Engineer: What surface of the target does the binder cover?

Analyst: It spans a stretch near the N-terminus, the faces of two helices and some neighboring loops on a bacteriophage T5 Orf172 DNA-binding domain-containing protein from Pyruvatibacter mobilis. Every structure and binding outcome here is computed, not measured.

Engineer: The target sequence is: MTSDATGLRPTDNPAAGYVYLVKNPAWPGMVKVGSAADYEQRCRKYQTGDPYRAYEVIGALPFSDRLAAESAVLHELRDHHVSGEWFQVSEGRALHVLQTAPWEVLNELSTPPSD

Our starting design, a 94-residue minibinder, is: SPSSYSERYVKLVDEIVDLLSDVNQLADHIEARPDGGYGDQLREAEELLAEAERKFAELKAVGNEEGKVSRRVVRRIEARIEEARRRIEAARAR

Backbone model:
């Protein structure tokens, strides 16, 4: 699914791209949330800073507005926040949030403002 | 459509977001160290934020020149810059 859109997206929305989840055994039980136009390139950069090269992508999904989608995921996980974009949650829970939370926000963004 | 947002505009958005992600990662590390010892990381975060701010100014200028601006993207980047700035200022005050 996501591999056919790597590095390419419509220019109609300059924030189009991926929200992704990574883990690293150095921080057990935690998941990091991030966004990028090319998440594979971004995750390779993480590995450059890790001498054990232990970062692993748990999942990634494309969104028409990755900034809004990322914010929705961060907000939904906020009670599990540890530091920055790291959350003490299971991989399954984080994946569920990635699959569900952005749709509510992106649907709201397509609705005219109440004011 | 090739007349929507230019490749230059889209590239600037990507670069700014990536820089702010790097700043956020440094800020996470700094905030986890209440005892100090983060002067190099703070300096690096300040440099990356300044670069993101410079590119954000360029993004706005390019959008005006091209007559095509995403207000939503601009507001989201602005909010992320403000939050990054707040985190760096808090770290500097410790």
């Amino acid at each position: 699914m996501t591999s056919d859109a790597t590095g390419l997206r419509p220019t109609d929305n300059p924030a189009a791209g991926y929200v992704y989840l990574v883990k690293n055994p150095a921080w057990p039980g935690m998941v990091k949330v991030g966004s990028a136009a090319d998440y594979e390139q971004r995750c390779r950069k993480y590995q450059t800073g890790d001498p054990y090269r232990a970062y692993e992508v748990i999942g990634a999904l494309p969104f028409s507005d990755r900034l809004a989608a990322e914010s929705a995921v961060l907000h939904e996980l906020r009670d599990h926040h540890v530091s920055g974009e790291w959350f003490q949650v299971s991989e399954g829970r984080a994946l569920h949030v990635l699959q569900t939370a952005p749709w509510e926000v992106l649907n709201e963004l397509s609705t005219p403002p109440s004011d | 459509s090739p007349s929507s947002y230019s490749e230059r505009y889209v590239k600037l958005v990507d670069e700014i977001v990536d820089l702010l992600s790097d700043v956020n990662q440094l800020a996470d590390h700094i905030e986890a160290r209440p005892d100090g010892g983060y002067g190099d990381q703070l300096r690096e975060a300040e440099e990356l934020l300044a670069e993101a701010e410079r590119k954000f100014a360029e993004l706005k200028a390019v959008g005006n020149e091209e007559g095509k601006v995403s207000r939503r993207v601009v507001r989201r980047i602005e909010a992320r810059i403000e939050e990054a700035r707040r985190r760096i200022e808090a770290a500097r005050a410790r």

How do they meet?

Analyst: The binder's opening loop and the start of helix 1 gather around target Thr11 and Pro14. Helix 1 continues past target Arg66, Arg42 and Ser83, while binder helix 3 lies against target Leu67. This design is our baseline, and each round is compared with the best design so far.

Engineer: Binder Arg72, in helix 3, rests against target Leu109. Does binding survive R72Y intact?

Analyst: Yes, it is predicted to hold, so the baseline stays. The tyrosine hydrogen-bonds to target Asp65 instead, and the binder shifts, loosening its contact with target Pro14. The gains and losses may cancel.

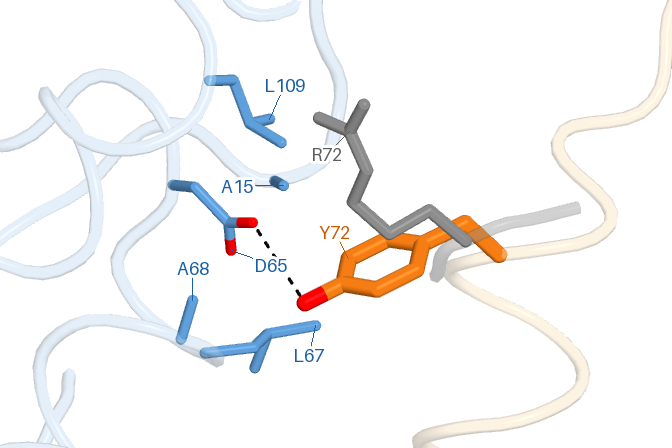
R72Y near target Asp65 and Leu109, with the old side chain gray, the new one orange and target residues blue. Here and below, any dashes link polar atoms that lie close in one sampled model; only those that persist from model to model count as bonds in the text.

Engineer: Binder Asp22, in helix 1, forms salt bridges with target Arg42 and Lys45. If we adopt D22E, is it worth keeping?

Analyst: Not especially; predicted binding barely changes. The longer glutamate finds no stable partner, but the binder shifts and its Asp18 pairs with target Arg42, which may compensate.

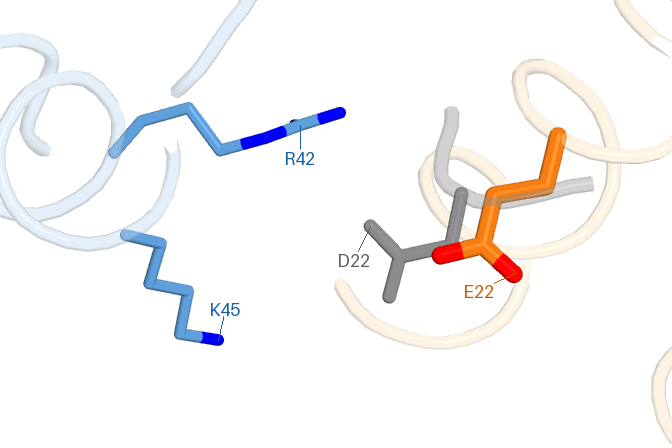
D22E beside target Arg42 and Lys45.

Engineer: Binder Asn24, in helix 1, only grazes target Glu85. Does N24Y cost us anything?

Analyst: Yes, modelled binding drops, so we keep asparagine. The ring makes no lasting target contact, and binder helix 3 loses its contacts with target Leu109 and Ala68. The bulk may disturb how the binder sits, though the contacts don't show how.

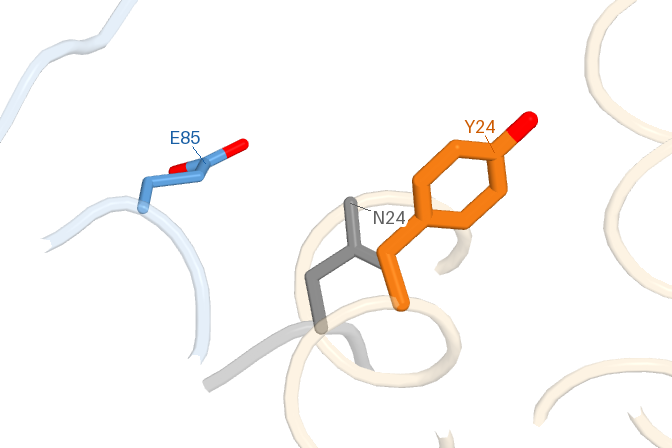
N24Y beside target Glu85.

Engineer: Next door, binder Gln25 brushes target Arg42 and Tyr46. Does binding withstand Q25N?

Analyst: Yes, it is expected to stay level. Asparagine lies against target Tyr46 and hydrogen-bonds to target Lys32, which also pairs with binder Asp28. Those polar contacts may do little more than replace bonds to water. Glutamine stays.

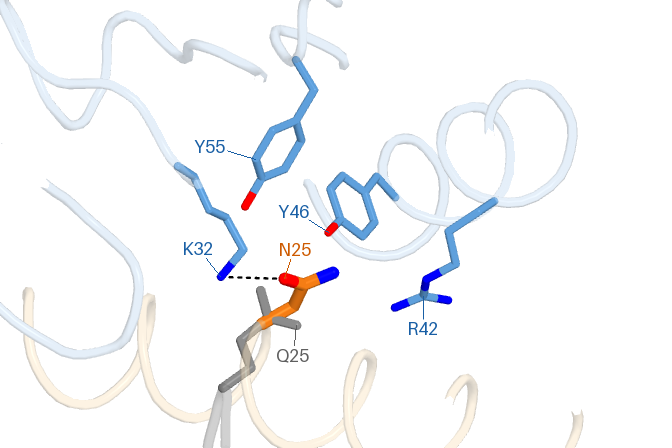
Q25N among target Lys32, Arg42, Tyr46 and Tyr55.

Engineer: Back to binder Arg72 and its contact with target Leu109. Would R72L be worth adopting?

Analyst: Not really; computed binding hardly moves. Leucine only skims target Ala15 and Asp65, suggesting that neither the positive charge nor the Leu109 contact is essential.

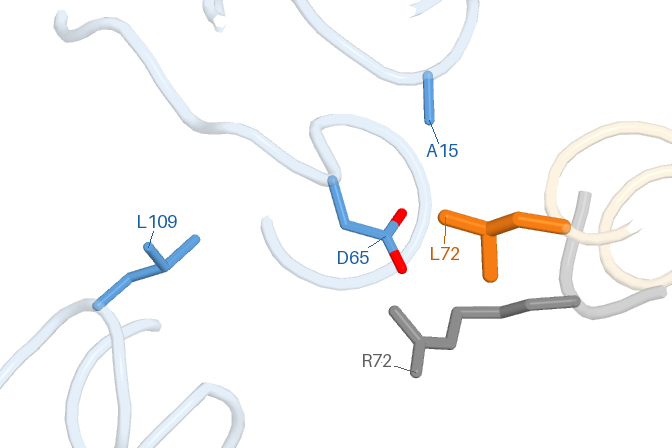
R72L near target Ala15, Asp65 and Leu109.

Engineer: Binder Val10, early in helix 1, sits against target Pro14. Do we lose binding with V10M?

Analyst: No, the prediction holds steady, and valine stays. Methionine keeps Pro14 and also reaches target Arg9, Thr11 and Asn13. But binder Val13 and Arg72 lose their contacts, perhaps offsetting that reach.

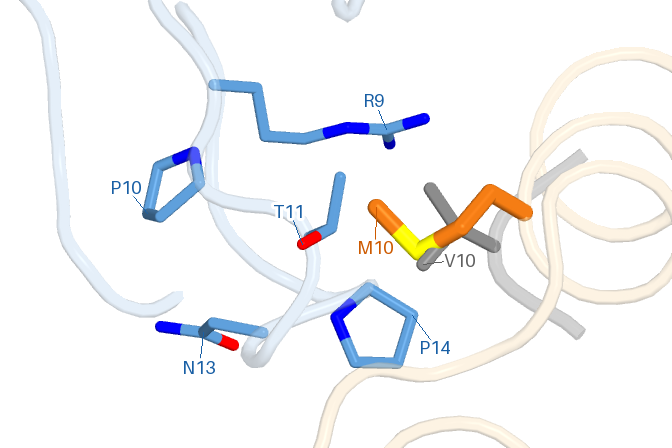
V10M along the target stretch from Arg9 to Pro14.

Engineer: Binder Tyr5, in the opening loop, shares a backbone hydrogen bond with target Thr11 and lies against Thr11, Asp12 and Pro14. Does binding come through Y5W intact?

Analyst: No, it is predicted to weaken, so tyrosine stays. Tryptophan keeps those same contacts, so they don't explain the decline. Elsewhere binder Val13 leaves target Pro14, and binder Asp28 and Arg72 lose contacts too, so the larger ring may subtly unseat the binder.

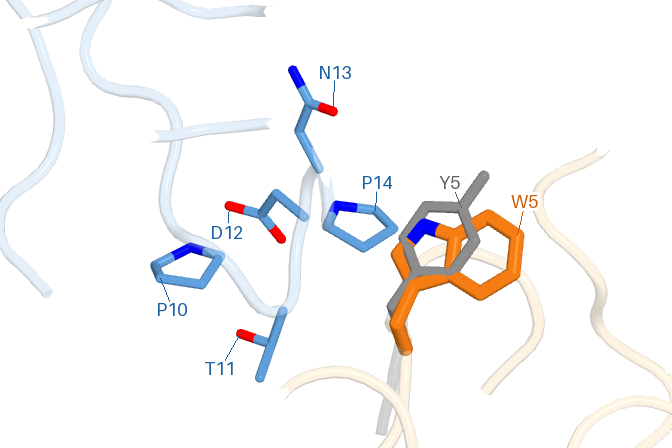
Y5W beside target Thr11, Asp12 and Pro14.

Engineer: Binder Ser21, midway along helix 1, hydrogen-bonds to target Arg42. Would S21D earn its place?

Analyst: Not especially; modelled binding is much the same. The binder shifts, and aspartate makes a salt bridge with target Arg42 and hydrogen bonds to target Tyr20 and Tyr46. It also nears the negative target Glu85, whose repulsion may cancel the benefit.

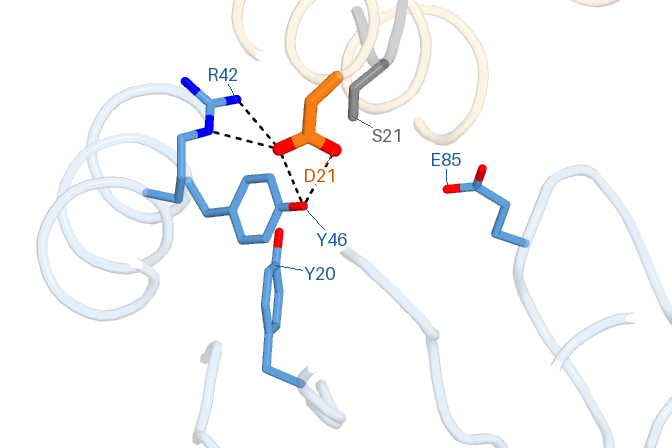
S21D among target Tyr20, Arg42, Tyr46 and Glu85.

Engineer: Binder Ser4, in the opening loop, touches target Thr11. Is there a cost to S4N?

Analyst: None is predicted, nor any gain. Asparagine makes only glancing contact with target Thr11 and Asp12, which suggests that this side chain contributes little. The baseline stands.

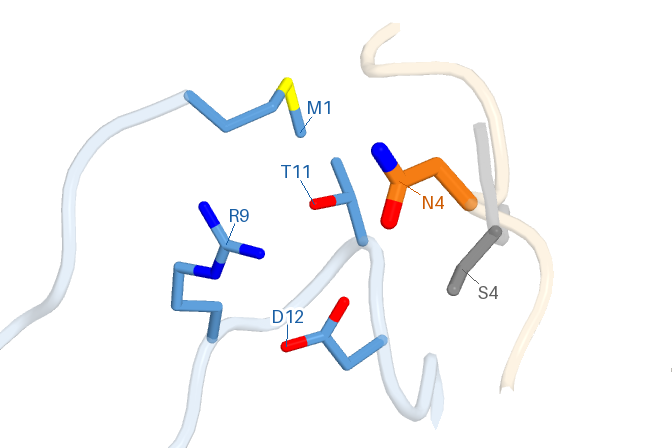
S4N near target Arg9, Thr11 and Asp12.

Engineer: Binder Glu82, in helix 3, has no regular target partner. Does binding survive E82A?

Analyst: Yes, it is computed to stay intact, without improving. Alanine has no partner either. Some contacts rearrange around binder Asp28, but position 82 appears to lie outside the interface.

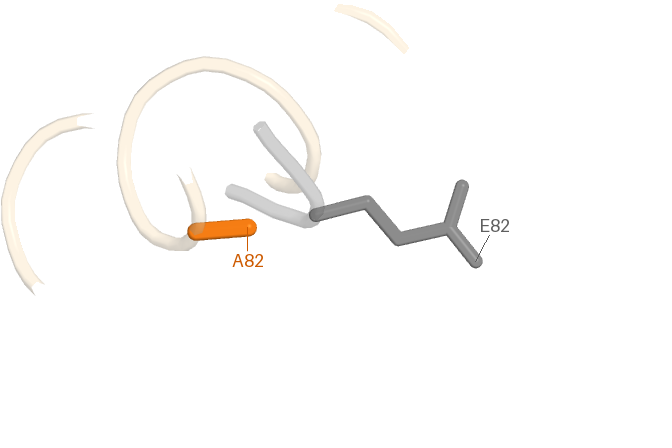
E82A, with no target residue close enough to be drawn.

Engineer: What about R72V, replacing the binder arginine that leans on target Leu109? Is that worth keeping?

Analyst: Not for binding, which is predicted to change little. Like leucine, valine just brushes target Ala15 and Asp65. There seems to be no pocket here that rewards a nonpolar side chain.

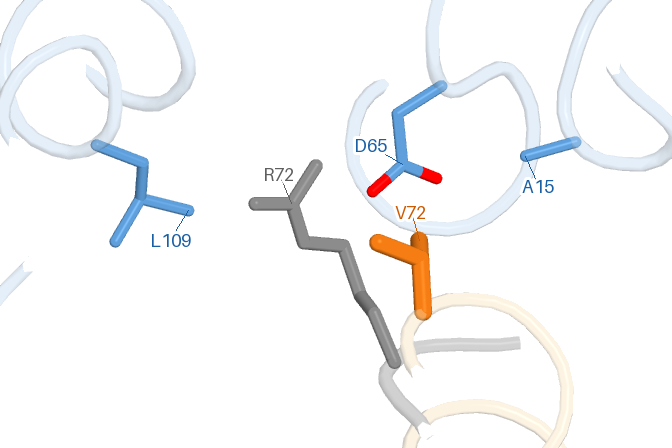
R72V near target Ala15, Asp65 and Leu109.

Engineer: And does R72N, at that same contact with target Leu109, cost us anything?

Analyst: No, expected binding holds. Asparagine hydrogen-bonds to target Asp65, as tyrosine does. Aromatic, aliphatic and polar replacements all fare alike, so this is probably a tolerant edge position. Arginine stays.

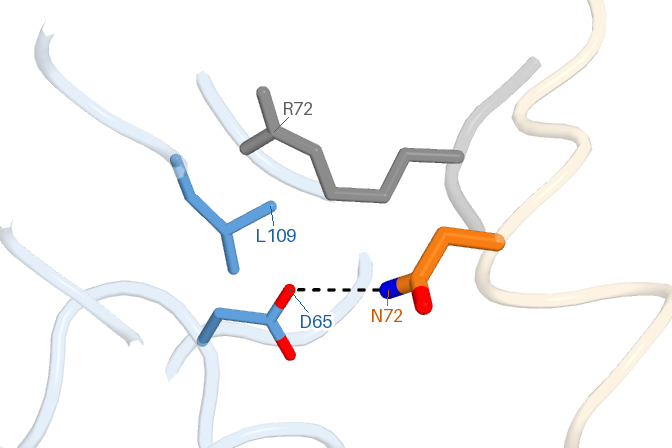
R72N near target Asp65 and Leu109.

Engineer: Return to binder Tyr5, with its backbone bond to target Thr11 and its ring by Asp12 and Pro14. Does binding withstand Y5H?

Analyst: No, it weakens in the prediction, and we leave the change out. Histidine retains only target Pro14, and the backbone bond disappears. Since both a larger and a smaller ring do worse, tyrosine's particular size and shape likely suit this spot.

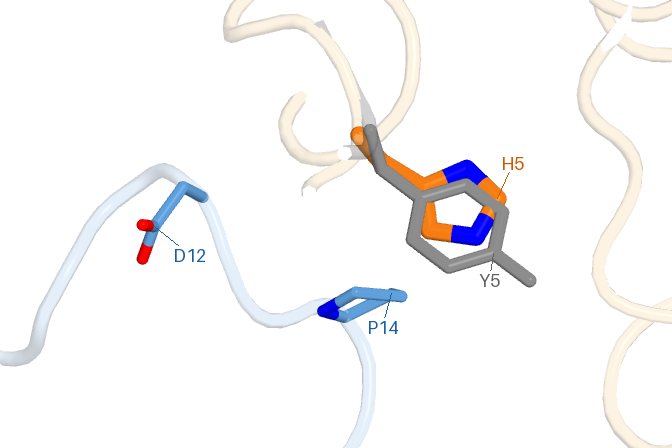
Y5H near target Asp12 and Pro14, with the old binder laid onto the new pose.

Engineer: Binder Asp14, in helix 1, forms a salt bridge with target Arg66. Would D14W be worth adopting?

Analyst: No, predicted binding declines sharply, and aspartate stays. No reliable bound arrangement emerges, so we can't assign new contacts. Tryptophan removes the charge and adds considerable bulk, and this round can't separate those effects.

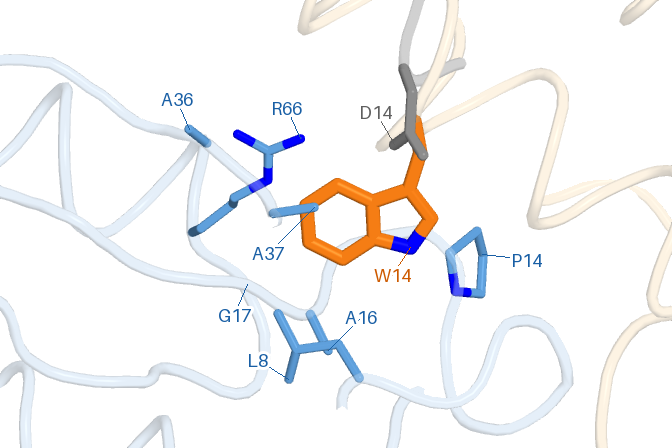
D14W with target residues including Pro14, Ala36, Ala37 and Arg66.

Engineer: Binder Gln25 still has only its faint contacts with target Arg42 and Tyr46. Does Q25M cost us anything?

Analyst: No, it brings a large predicted gain and becomes the baseline. Methionine settles against target Tyr46 and Gly49. Binder Asp18 and Ser21 also make new contacts with target Arg42, and binder Asp28 meets target Trp27, though some contacts elsewhere go. An aromatic ring beside a glycine offers an open, nonpolar surface that a long, flexible side chain can cover. Asparagine also touches Tyr46 without helping, so reach and hydrophobicity are the likely difference.

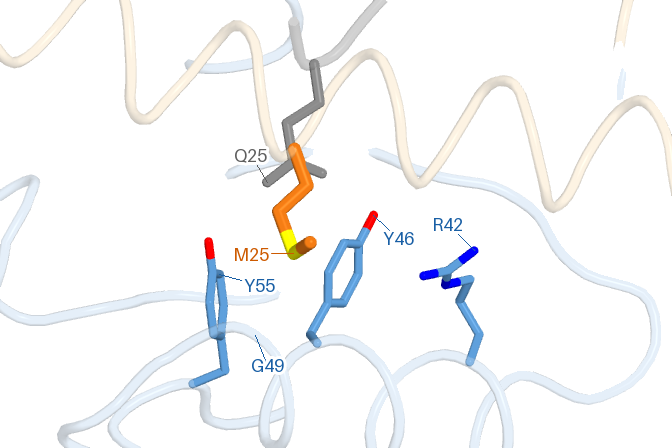
Q25M among target Arg42, Tyr46, Gly49 and Tyr55.

Engineer: With Met25 in place, binder Asp14 still pairs with target Arg66. Does binding survive D14N intact?

Analyst: Yes, modelled binding is about equal, so the baseline stands. Asparagine keeps a hydrogen bond to Arg66. The charge therefore looks dispensable, and tryptophan's trouble more likely comes from its bulk or the loss of a compact polar partner for the arginine.

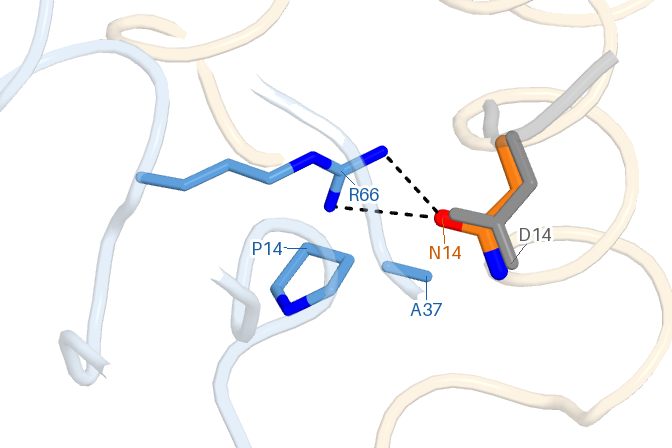
D14N near target Pro14, Ala37 and Arg66.

Engineer: Binder Arg80, in helix 3, forms a salt bridge with target Glu70, lies against target Leu67 and hydrogen-bonds to its backbone. Is R80K worth keeping?

Analyst: Yes, predicted binding improves, and it joins Q25M in the baseline. Lysine keeps only the Glu70 salt bridge, and binder Glu31 loses a hydrogen bond to target Ser83. The contacts don't explain the gain, though a slimmer positive side chain may fit more easily.

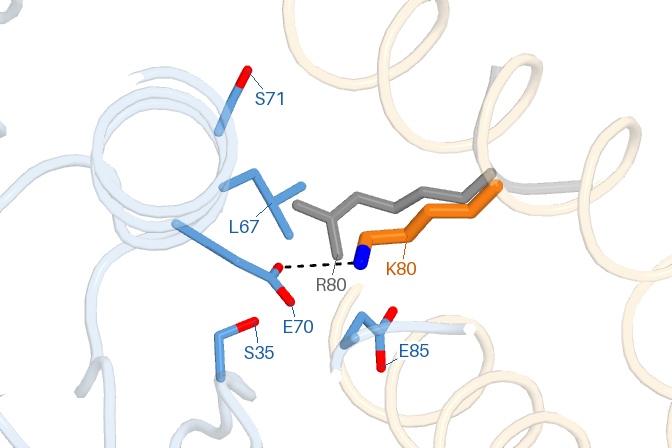
R80K near target Leu67, Glu70, Ser71 and Glu85.

Engineer: Binder Arg76, a helical turn away, rests on target Leu67 and Ala68 and hydrogen-bonds to target Ser71. Do we lose anything with R76I?

Analyst: No, computed binding holds, but without a gain we keep arginine. Isoleucine touches only Leu67, while binder Asp14 gains a salt bridge to target Arg9. Covering Leu67 may be enough at this position.

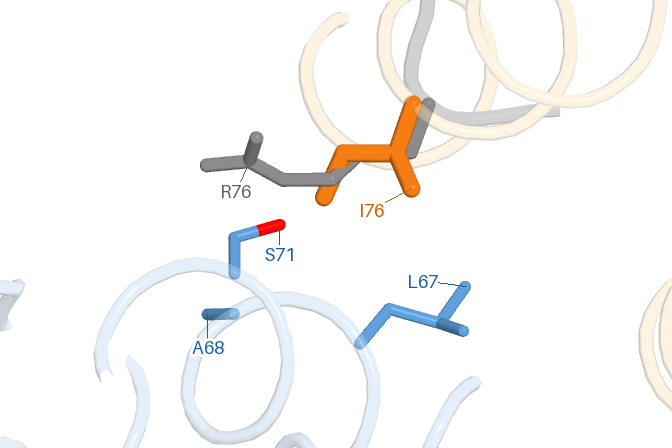
R76I beside target Leu67, Ala68 and Ser71.

Engineer: Which design comes out best overall?

Analyst: The one carrying Q25M and R80K. It is predicted to bind far better than the start, with a confidently modelled interface. Its sequence is: SPSSYSERYVKLVDEIVDLLSDVNMLADHIEARPDGGYGDQLREAEELLAEAERKFAELKAVGNEEGKVSRRVVRRIEAKIEEARRRIEAARAR

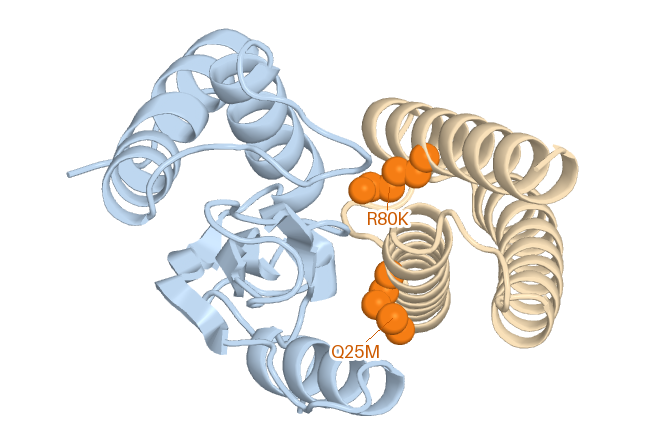
The whole final complex, with the target pale blue, the binder pale orange and the side chains that differ from the start as orange spheres.

Engineer: So what does this target want from a binder?

Analyst: The predictions favor a long, nonpolar side chain at binder position 25, with methionine covering target Tyr46 and Gly49. They favor lysine over arginine at 80, facing target Glu70, and tyrosine at 5, against target Asp12 and Pro14. Position 14 suits a compact polar partner for target Arg66, either aspartate or asparagine.

Around those, binder Tyr9 and Val10 cover target Pro14, while binder Val17, Val73 and Arg76 cover target Leu67. Binder Asp18, Ser21 and Asp22 meet target Arg42, and binder Asp28 and His29 lie against target Trp27. Several of these are never changed, so their individual importance is unknown.

The predictions argue against tryptophan at 14 above all, and also against tyrosine at 24 and tryptophan or histidine at 5. Position 72 accepts varied chemistry, and the changes tried at 4, 10, 21, 22, 76 and 82 make little difference. Extra polar contacts alone bring no expected advantage here; the largest predicted gain comes from matching a nonpolar side chain to a nonpolar patch.